# Minibinder variants against a cyanobacterial membrane-binding protein

The target is a membrane-binding protein from Cyanobacteriota.

Target sequence: MQRMIGQPQFGLAHGLAIALISATVTALTGFSLPAQANPNSLCRGNFSGGTLTGEGTCTLPSGTQYQGQLVEGIFHGQGTLRFRNGFQCQGTFRNGRLQGDGVCSFGRQYRYEGQFQNGQRLGQGAIVLSTGTRCEGTIQDQQLNGTGACVYQNGDRYQGAFRNGRPDGRGALNFANGTQCSGAFREGQLNGFGTCIFPSGNRYEGNFRNGVKQGWGVFTYTNGTKLEGNWQAGELKK

Starting binder sequence: MKYDGLTKEEVKKEMKETKKEIKEVKKEIKEAKKELKEGKSDDYQKLMDLNFELLELHFKYNVLYIILQQFIIDELKK

Backbone model:
Amino acid sequence: MQRMIGQPQFGLAHGLAIALISATVTALTGFSLPAQANPNSLCRGNFSGGTLTGEGTCTLPSGTQYQGQLVEGIFHGQGTLRFRNGFQCQGTFRNGRLQGDGVCSFGRQYRYEGQFQNGQRLGQGAIVLSTGTRCEGTIQDQQLNGTGACVYQNGDRYQGAFRNGRPDGRGALNFANGTQCSGAFREGQLNGFGTCIFPSGNRYEGNFRNGVKQGWGVFTYTNGTKLEGNWQAGELKK
Amino acid sequence: MKYDGLTKEEVKKEMKETKKEIKEVKKEIKEAKKELKEGKSDDYQKLMDLNFELLELHFKYNVLYIILQQFIIDELKK
Repeated sequence: MQRMIGQPQFGLAHGLAIALISATVTALTGFSLPAQANPNSLCRGNFSGGTLTGEGTCTLPSGTQYQGQLVEGIFHGQGTLRFRNGFQCQGTFRNGRLQGDGVCSFGRQYRYEGQFQNGQRLGQGAIVLSTGTRCEGTIQDQQLNGTGACVYQNGDRYQGAFRNGRPDGRGALNFANGTQCSGAFREGQLNGFGTCIFPSGNRYEGNFRNGVKQGWGVFTYTNGTKLEGNWQAGELKK
Repeated sequence: MKYDGLTKEEVKKEMKETKKEIKEVKKEIKEAKKELKEGKSDDYQKLMDLNFELLELHFKYNVLYIILQQFIIDELKK
């Protein structure tokens, strides 16, 4: 909740961006000023004479606040973004954009730790929920894409391919109860050929559709006895 | 505002709304970039602000996907 006097929706600020604020040298001798008639109310801090270079706090039109290093009014160096809704990011800024390693969080609910490139999450990263769920892997197009893993709050684990943030492609799902399934995933579910091995040592090998045994498959008991045939809705049909 | 305790259907609804917001912000970014390039605007802070908003929305969408996947996996146990 930052007051932006002179309301940055306006007036001089557009033609007199951060560079003009720097050029208003006498007003920028390193300090916060009454904001009502002074464009410097957008940024406050300890700055070099005649420039917005140093450390400060800037409030954007949305009310989002930057706190950290600036070079000539541009976010550059270590900094923190704070949104009015409680979302925040910190890391290294370059030309106004997050770059390299950084952390984003929403209170204690959700946290991202990982790489940024030109202000976007891109590269290796992890997302952690307050529930204990952790997903990590390659971030591309702002989502998990490629190889990754999730450990869910109940101890279930997925490891394998992701596409557009979802298990998709080859993977393995290990349930907390000891069941281990592997095979083809599509949009988060087993779909196609797969194998599940149960805690007893019994196993199913065959087709799945949307996570359910469907089509030809073989259930094998530990003694070698097999139930083979056409499965429908998770049941062998006679 | 928090996603703790949401049902599967409530998560899906929030994802749909977030995806809509992402589309709107991307459109505003495209328009803001065009105006800057054409000299019709010098509001670089607006563009910066929109890019930060997009970052938050994409993170929100990722979190919602993870929560949805928890529901899907729980259903597979049955």

All structures here are computed, so every effect on binding is a prediction rather than a measurement.

## Aspartate 49 to leucine

Aspartate 49 to leucine: predicted binding improves over the starting design. On the binder's second helix, Asp49 rests against target Leu60 and Ser62 and hydrogen-bonds to the serine's side chain and backbone. Leu49 gives up those contacts and meets target Thr64. Near the binder's N-terminus, a backbone hydrogen bond from Tyr3 to target Tyr110 gives way to one from Lys2 to target Gln109.

One plausible reading is that leucine costs less to remove from water than a carboxylate, outweighing the lost bonds. This variant becomes the working design.

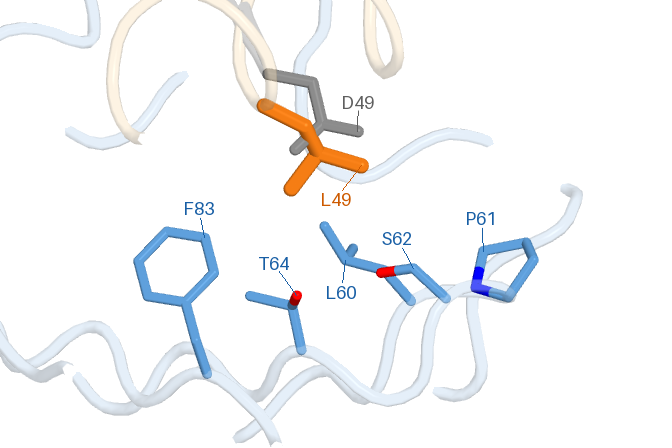
Aspartate 49 to leucine, with the old side chain in gray, the new one in orange, and target Leu60, Pro61, Ser62, Thr64 and Phe83 in blue. Each close-up shows one of several predicted models, with close polar atoms joined by dashes; the text follows the consensus of the predictions, so the two can differ.

## Asparagine 51 to glutamate

Flagging asparagine 51 to glutamate — predicted binding is probably indistinguishable from that of the working design. Asn51, on the second helix, has no stable partner, whereas Glu51 forms a salt bridge with target Arg97. Binder Glu56 meanwhile loses its hydrogen bond to target Asn85, which may offset the gain. Asn51 stays.

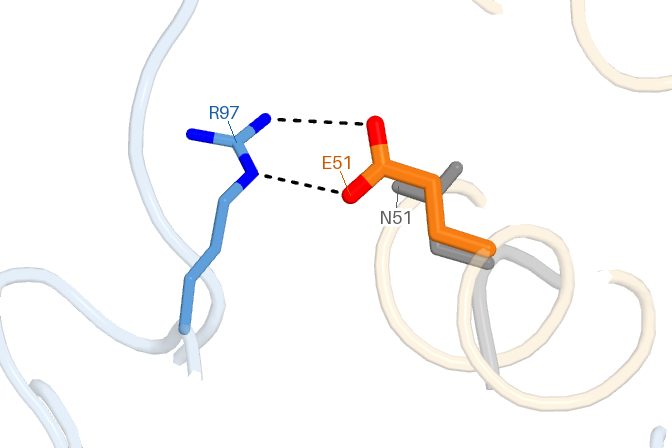
Asparagine 51 to glutamate, shown with target Arg97.

## Lysine 77 to histidine

Lysine 77 to histidine in the binder: predicted to bind far more poorly than the working design. Near the end of the second helix, Lys77 forms a salt bridge with target Asp156 and lies against target Phe175. His77 holds neither contact, and the binder adopts a different pose. Histidine is shorter and mostly neutral, so the loss suggests that lysine's reach and charge anchor this end. Lys77 stays.

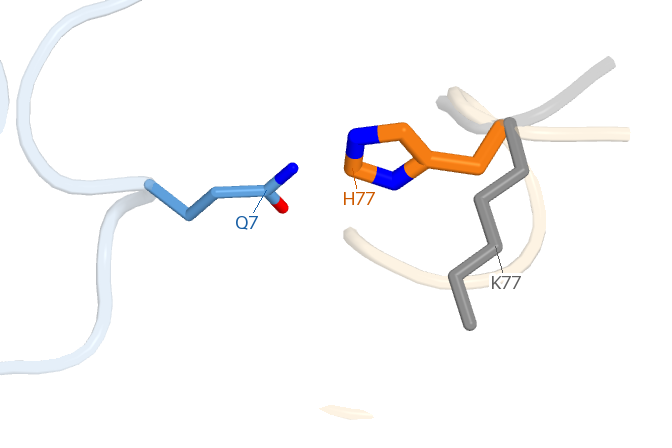
Lysine 77 to histidine, with the old binder superimposed on the new pose and target Gln7 drawn.

## Glutamate 56 to phenylalanine and leucine 76 to methionine

Glutamate 56 to phenylalanine with leucine 76 to methionine: computed binding improves over the working design. Both lie on the second helix. Phe56 keeps glutamate's contacts with target Phe87 and Phe106 but drops its hydrogen bond to Asn85. Met76 keeps leucine's contact with target Gly211 and exchanges Phe175 for Leu173 and Gln189. The pose shifts, and binder Lys2, Tyr3 and Leu49 lose contacts.

An uncharged ring plausibly suits two aromatic neighbors better than a carboxylate does, but neither substitution can be credited alone. Both enter the working design.

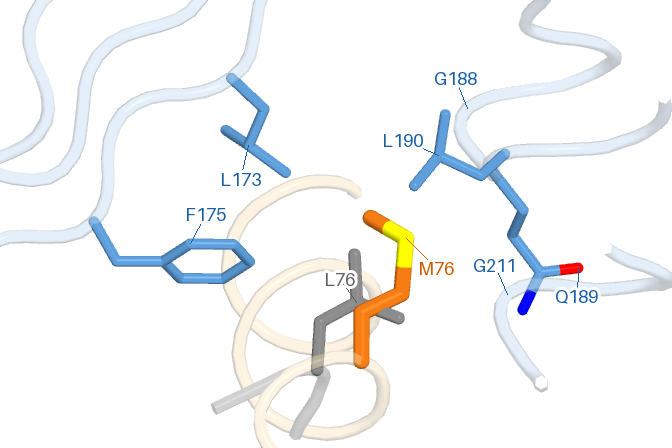
Leucine 76 to methionine, shown with target Leu173, Phe175, Gln189 and Gly211.

## Lysine 46 to glutamate

Flagging lysine 46 to glutamate — probably no different from the working design in modeled affinity. Lys46, early in the second helix, has no lasting target contact, and Glu46 only grazes target Phe31. As the pose shifts, binder Phe52 trades target Phe93 and Leu98 for Phe87 and Gln88. The sign of the charge seems unimportant at this peripheral position, and Lys46 is retained.

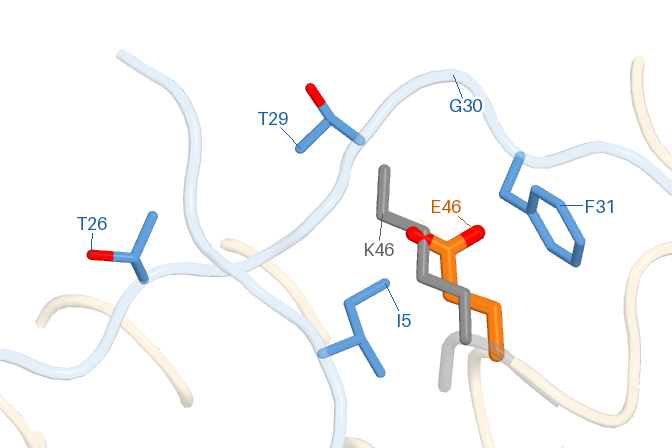
Lysine 46 to glutamate, shown with target Ile5, Thr26, Thr29, Gly30 and Phe31.

## Lysine 60 to serine and isoleucine 73 to leucine

Lysine 60 to serine and isoleucine 73 to leucine in the binder: predicted to be on par with the working design. Neither residue at position 60 engages the target steadily. Further along the second helix, Leu73 preserves isoleucine's contacts with target Tyr152, Leu173 and Phe175 but loses Asp156. The pose moves, and binder Met76 reaches target Leu190. Either aliphatic side chain appears able to cover this patch. Neither substitution is kept.

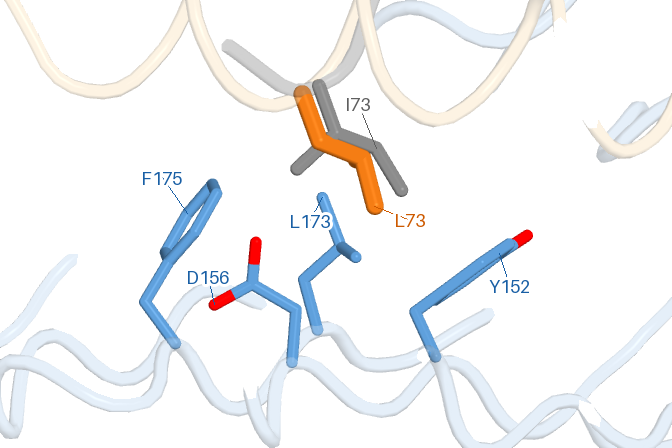
Isoleucine 73 to leucine, shown with target Tyr152, Asp156, Leu173 and Phe175.

## Leucine 6 to serine and isoleucine 66 to tyrosine

Leucine 6 to serine with isoleucine 66 to tyrosine: predicted binding deteriorates sharply versus the working design. Leu6, in a binder loop, has no stable target partner, and Ser6 merely brushes target Gly15. On the second helix, Ile66 nestles against target Ile127, Leu129 and Cys135, whereas Tyr66 only skims Tyr152. The pose shifts, and binder Asn62 loses target Arg121, Ile127 and Gln143.

Tyrosine may be too bulky for this patch, although an effect of Ser6 cannot be excluded. Both substitutions are dropped.

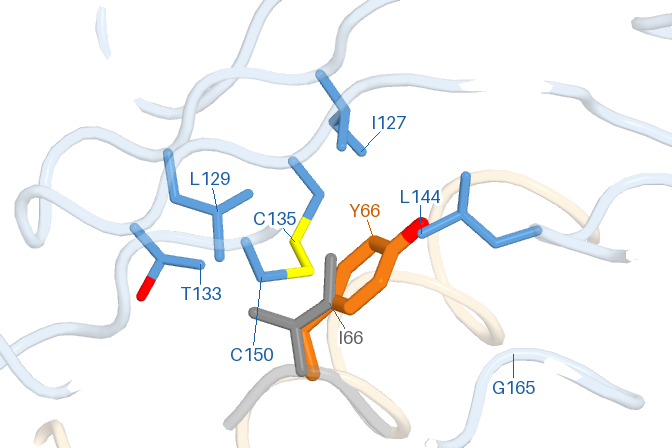
Isoleucine 66 to tyrosine, with target residues including Ile127, Leu129, Thr133 and Cys135.

## Glutamate 14 to tryptophan and histidine 58 to leucine

Flagging glutamate 14 to tryptophan and histidine 58 to leucine — computed binding is probably indistinguishable from that of the working design. Position 14, on the first helix, makes no steady target contact either way. On the second helix, Leu58 lies against target Gln142 as His58 does, but the backbone hydrogen bond to target Arg121 disappears, as does the bond from binder Asn62 to target Gln143. These bonds seem dispensable here. The working design is unchanged.

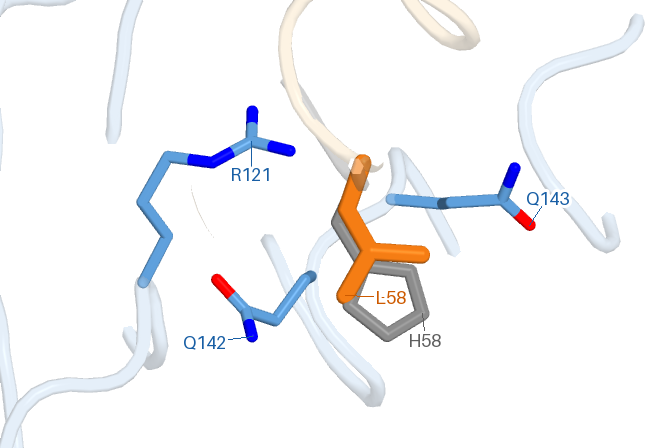
Histidine 58 to leucine, shown with target Arg121, Gln142 and Gln143.

## Isoleucine 72 to arginine

Isoleucine 72 to arginine in the binder: likely on par with the working design in predicted affinity. Ile72, late in the second helix, leans on target Gln189. Arg72 keeps that contact and adds hydrogen bonds to Gln189 and the backbone of target Glu187, but brings its positive charge near target Arg166. Repulsion and the cost of shedding water may cancel the new bonds. Ile72 stays.

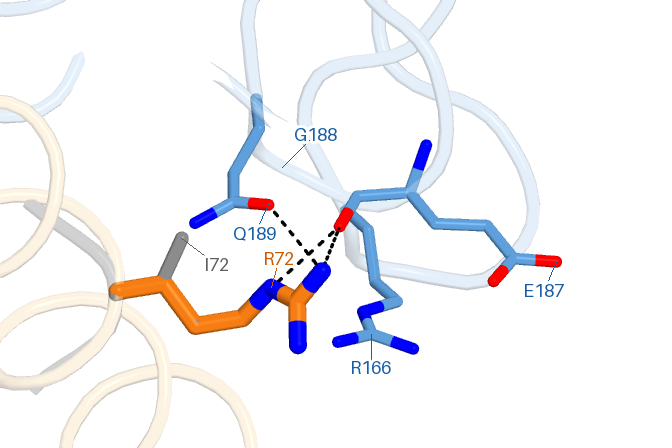
Isoleucine 72 to arginine, shown with target Arg166, Glu187, Gly188 and Gln189.

## Valine 25 to glutamate

Valine 25 to glutamate: modeled binding holds steady versus the working design. Neither side chain at this first-helix position has a stable target partner. The pose shifts, bringing binder Leu6 and Glu14 against target Ile21 while binder Phe52 loses target Phe93 and Leu98. Local contacts do not explain that rearrangement. The binder keeps Val25.

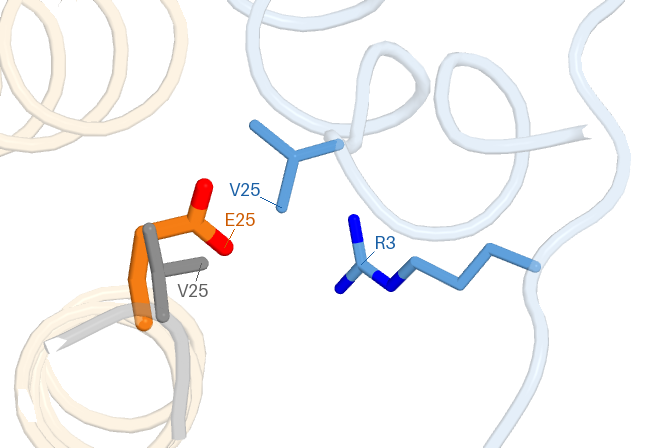
Valine 25 to glutamate in the binder, shown with the target's Arg3 and its own Val25.

## Phenylalanine 59 to isoleucine

Flagging phenylalanine 59 to isoleucine — predicted binding is probably tighter than that of the working design. Midway along the second helix, Phe59 touches target Tyr110, Arg111, Tyr112 and Arg121. Ile59 exchanges Arg111 for Phe87 and keeps the rest. Nearby, binder Asn62 gains a hydrogen bond to the backbone of target Gln142 and loses contact with Gln143.

A compact, branched hydrophobic side chain may fit among these target rings more comfortably than another ring. Ile59 joins the working design.

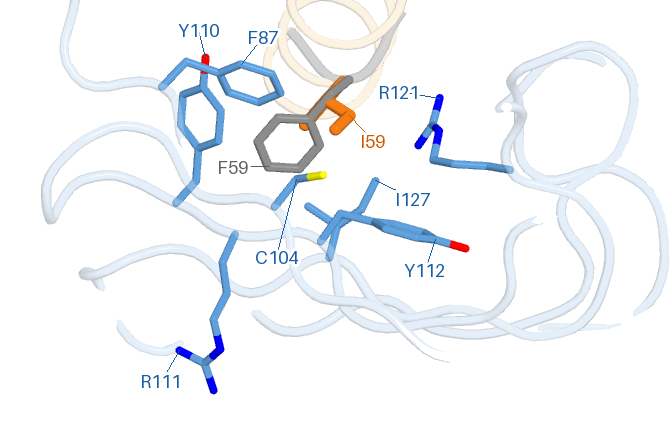
Phenylalanine 59 to isoleucine, shown with target Phe87, Tyr110, Arg111, Tyr112 and Arg121.

## Glutamine 70 to arginine

Glutamine 70 to arginine in the binder: expected to bind about as well as the working design. Gln70, on the second helix, hydrogen-bonds to target Thr133 and rests on Tyr152. Arg70 keeps Tyr152 and replaces the Thr133 bond with one to target Asn154 and a salt bridge to Asp156. Binder Tyr3, Gln69 and Ile73 each lose a contact, so the change looks like an even trade. Gln70 stays.

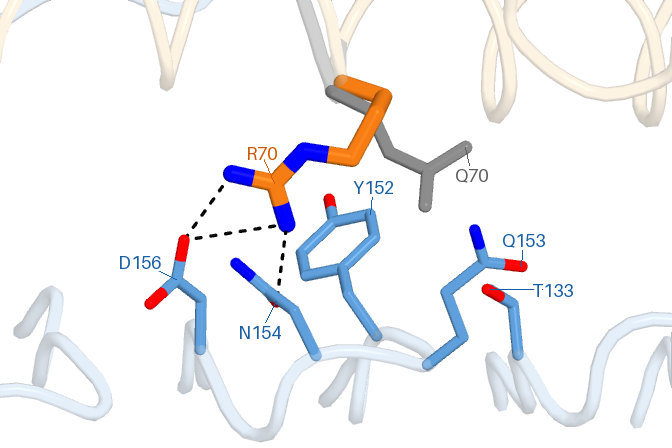
Glutamine 70 to arginine, shown with target Thr133, Tyr152, Gln153, Asn154 and Asp156.

## Phenylalanine 56 to histidine

Phenylalanine 56 to histidine: predicted binding holds steady versus the working design. His56 preserves the packing against target Phe87 and Phe106, and also touches and hydrogen-bonds to target Tyr110. Among other changes, binder Gln70 loses its bond to target Thr133. The tie suggests that a flat, largely neutral ring suffices here, even a polar one. Phe56 is retained.

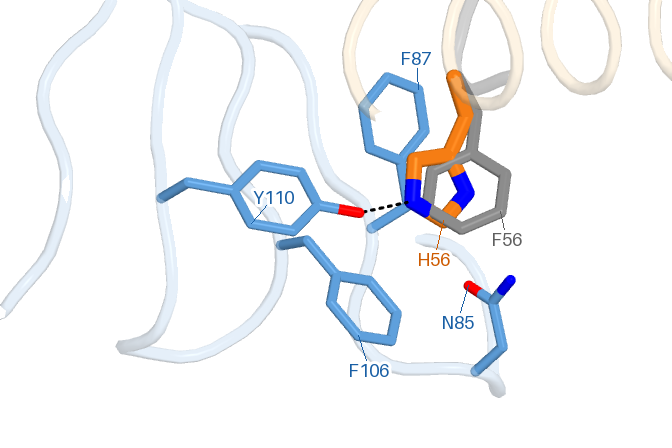
Phenylalanine 56 to histidine, shown with target Asn85, Phe87, Phe106 and Tyr110.

## Isoleucine 59 to glutamate and valine 63 to tryptophan

Flagging isoleucine 59 to glutamate and valine 63 to tryptophan — modeled binding is probably looser than that of the working design. Glu59 trades target Tyr112 for Phe106, hydrogen-bonds to Tyr110 and forms a salt bridge with Arg121. One helical turn along, Trp63 keeps valine's contacts with target Tyr110 and Leu129 and adds Phe106 and Gln109. Binder Asn62 loses its hold on target Arg121 and Ile127.

Burying a charge among aromatic rings, crowding by tryptophan, or both could outweigh the added contacts. Neither substitution is kept.

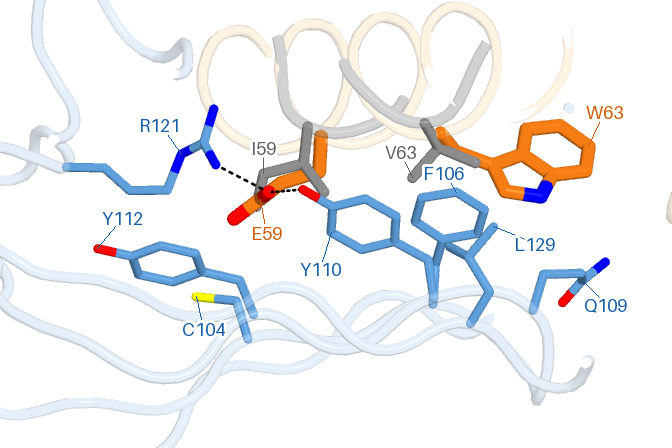
Isoleucine 59 to glutamate and valine 63 to tryptophan, shown with target Phe106, Gln109, Tyr110, Tyr112, Arg121 and Leu129.

## Histidine 58 to serine

Histidine 58 to serine in the binder: likely level with the working design in computed affinity. Ser58 keeps histidine's contact with target Gln142 and adds hydrogen bonds to it and to target Arg121, while binder Gln70 loses its bond to target Thr133. Since leucine is also tolerated, this position appears permissive. His58 stays.

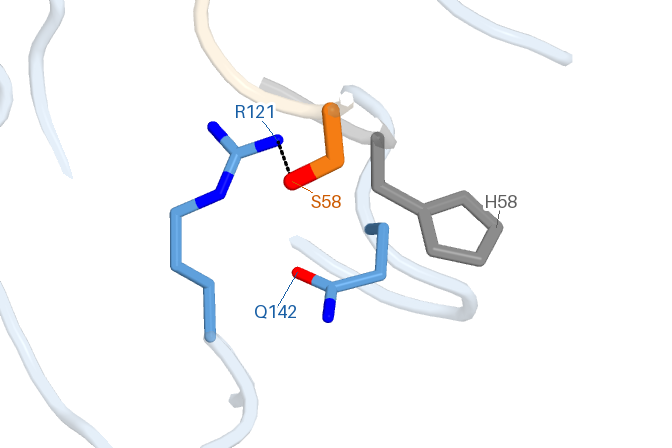
Histidine 58 to serine, shown with target Arg121 and Gln142.

## Isoleucine 73 to valine

Isoleucine 73 to valine: predicted binding holds steady versus the working design. The shorter Val73 loses target Tyr152 but still meets Asp156, Leu173 and Phe175, and binder Asp74 gains a hydrogen bond to target Asn154. Isoleucine, leucine and valine all cover Leu173 and Phe175, which may be what matters. Ile73 stays.

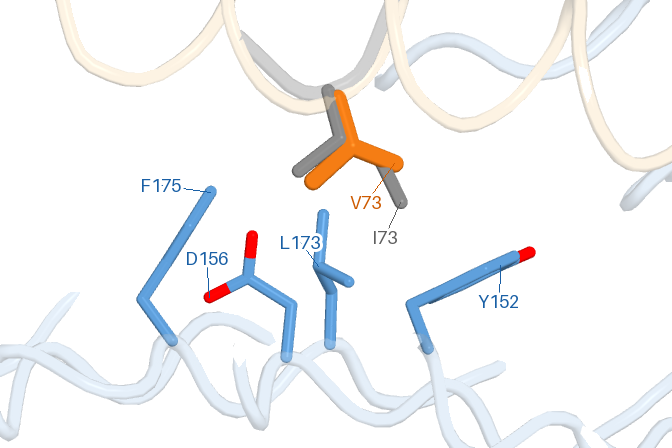
Isoleucine 73 to valine, shown with target Tyr152, Asp156, Leu173 and Phe175.

## The resulting design

The best design carries aspartate 49 to leucine, glutamate 56 to phenylalanine, phenylalanine 59 to isoleucine and leucine 76 to methionine. It is predicted to bind far better than the start, with a confidently modeled interface.

Final binder sequence: MKYDGLTKEEVKKEMKETKKEIKEVKKEIKEAKKELKEGKSDDYQKLMLLNFELLFLHIKYNVLYIILQQFIIDEMKK

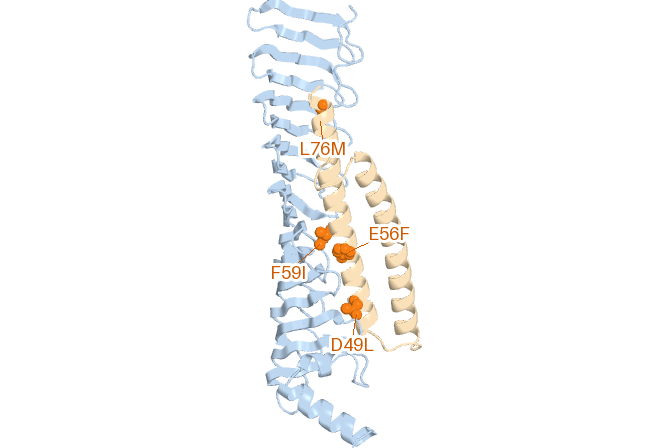
The whole final complex, with the target in pale blue, the binder in pale orange and side chains that differ from the start as orange spheres.

## What the predictions favor

The predictions favor a long helix laying a nonpolar stripe across the target's strands. Binder Leu49 and Phe52 cover the region around target Leu60, Leu81 and Phe83. Binder position 56 takes phenylalanine or histidine against target Phe87 and Phe106, and position 59 prefers isoleucine to phenylalanine. Compact Val63 and Ile66 meet target Tyr110, Ile127, Leu129 and Cys135, and position 73 accepts any of the three branched aliphatic residues. Met76 is supported only together with Phe56.

Polar contacts accompany the stripe. Binder Lys77 appears to anchor the helix at target Asp156, favoring a long, positive side chain. The contacts of binder Asn62 with target Arg121 and Ile127 vanish in two poorer variants and seem worth preserving, although that position is never varied.

The predictions argue against histidine at 77 and, less certainly because the substitutions are paired, against large aromatics at 63 or 66 and a negative charge at 59. Extra hydrogen bonds or salt bridges from positions 51, 58, 70 and 72 bring no clear predicted gain, so the priority is well-fitted nonpolar side chains along the helix with Lys77 left in place.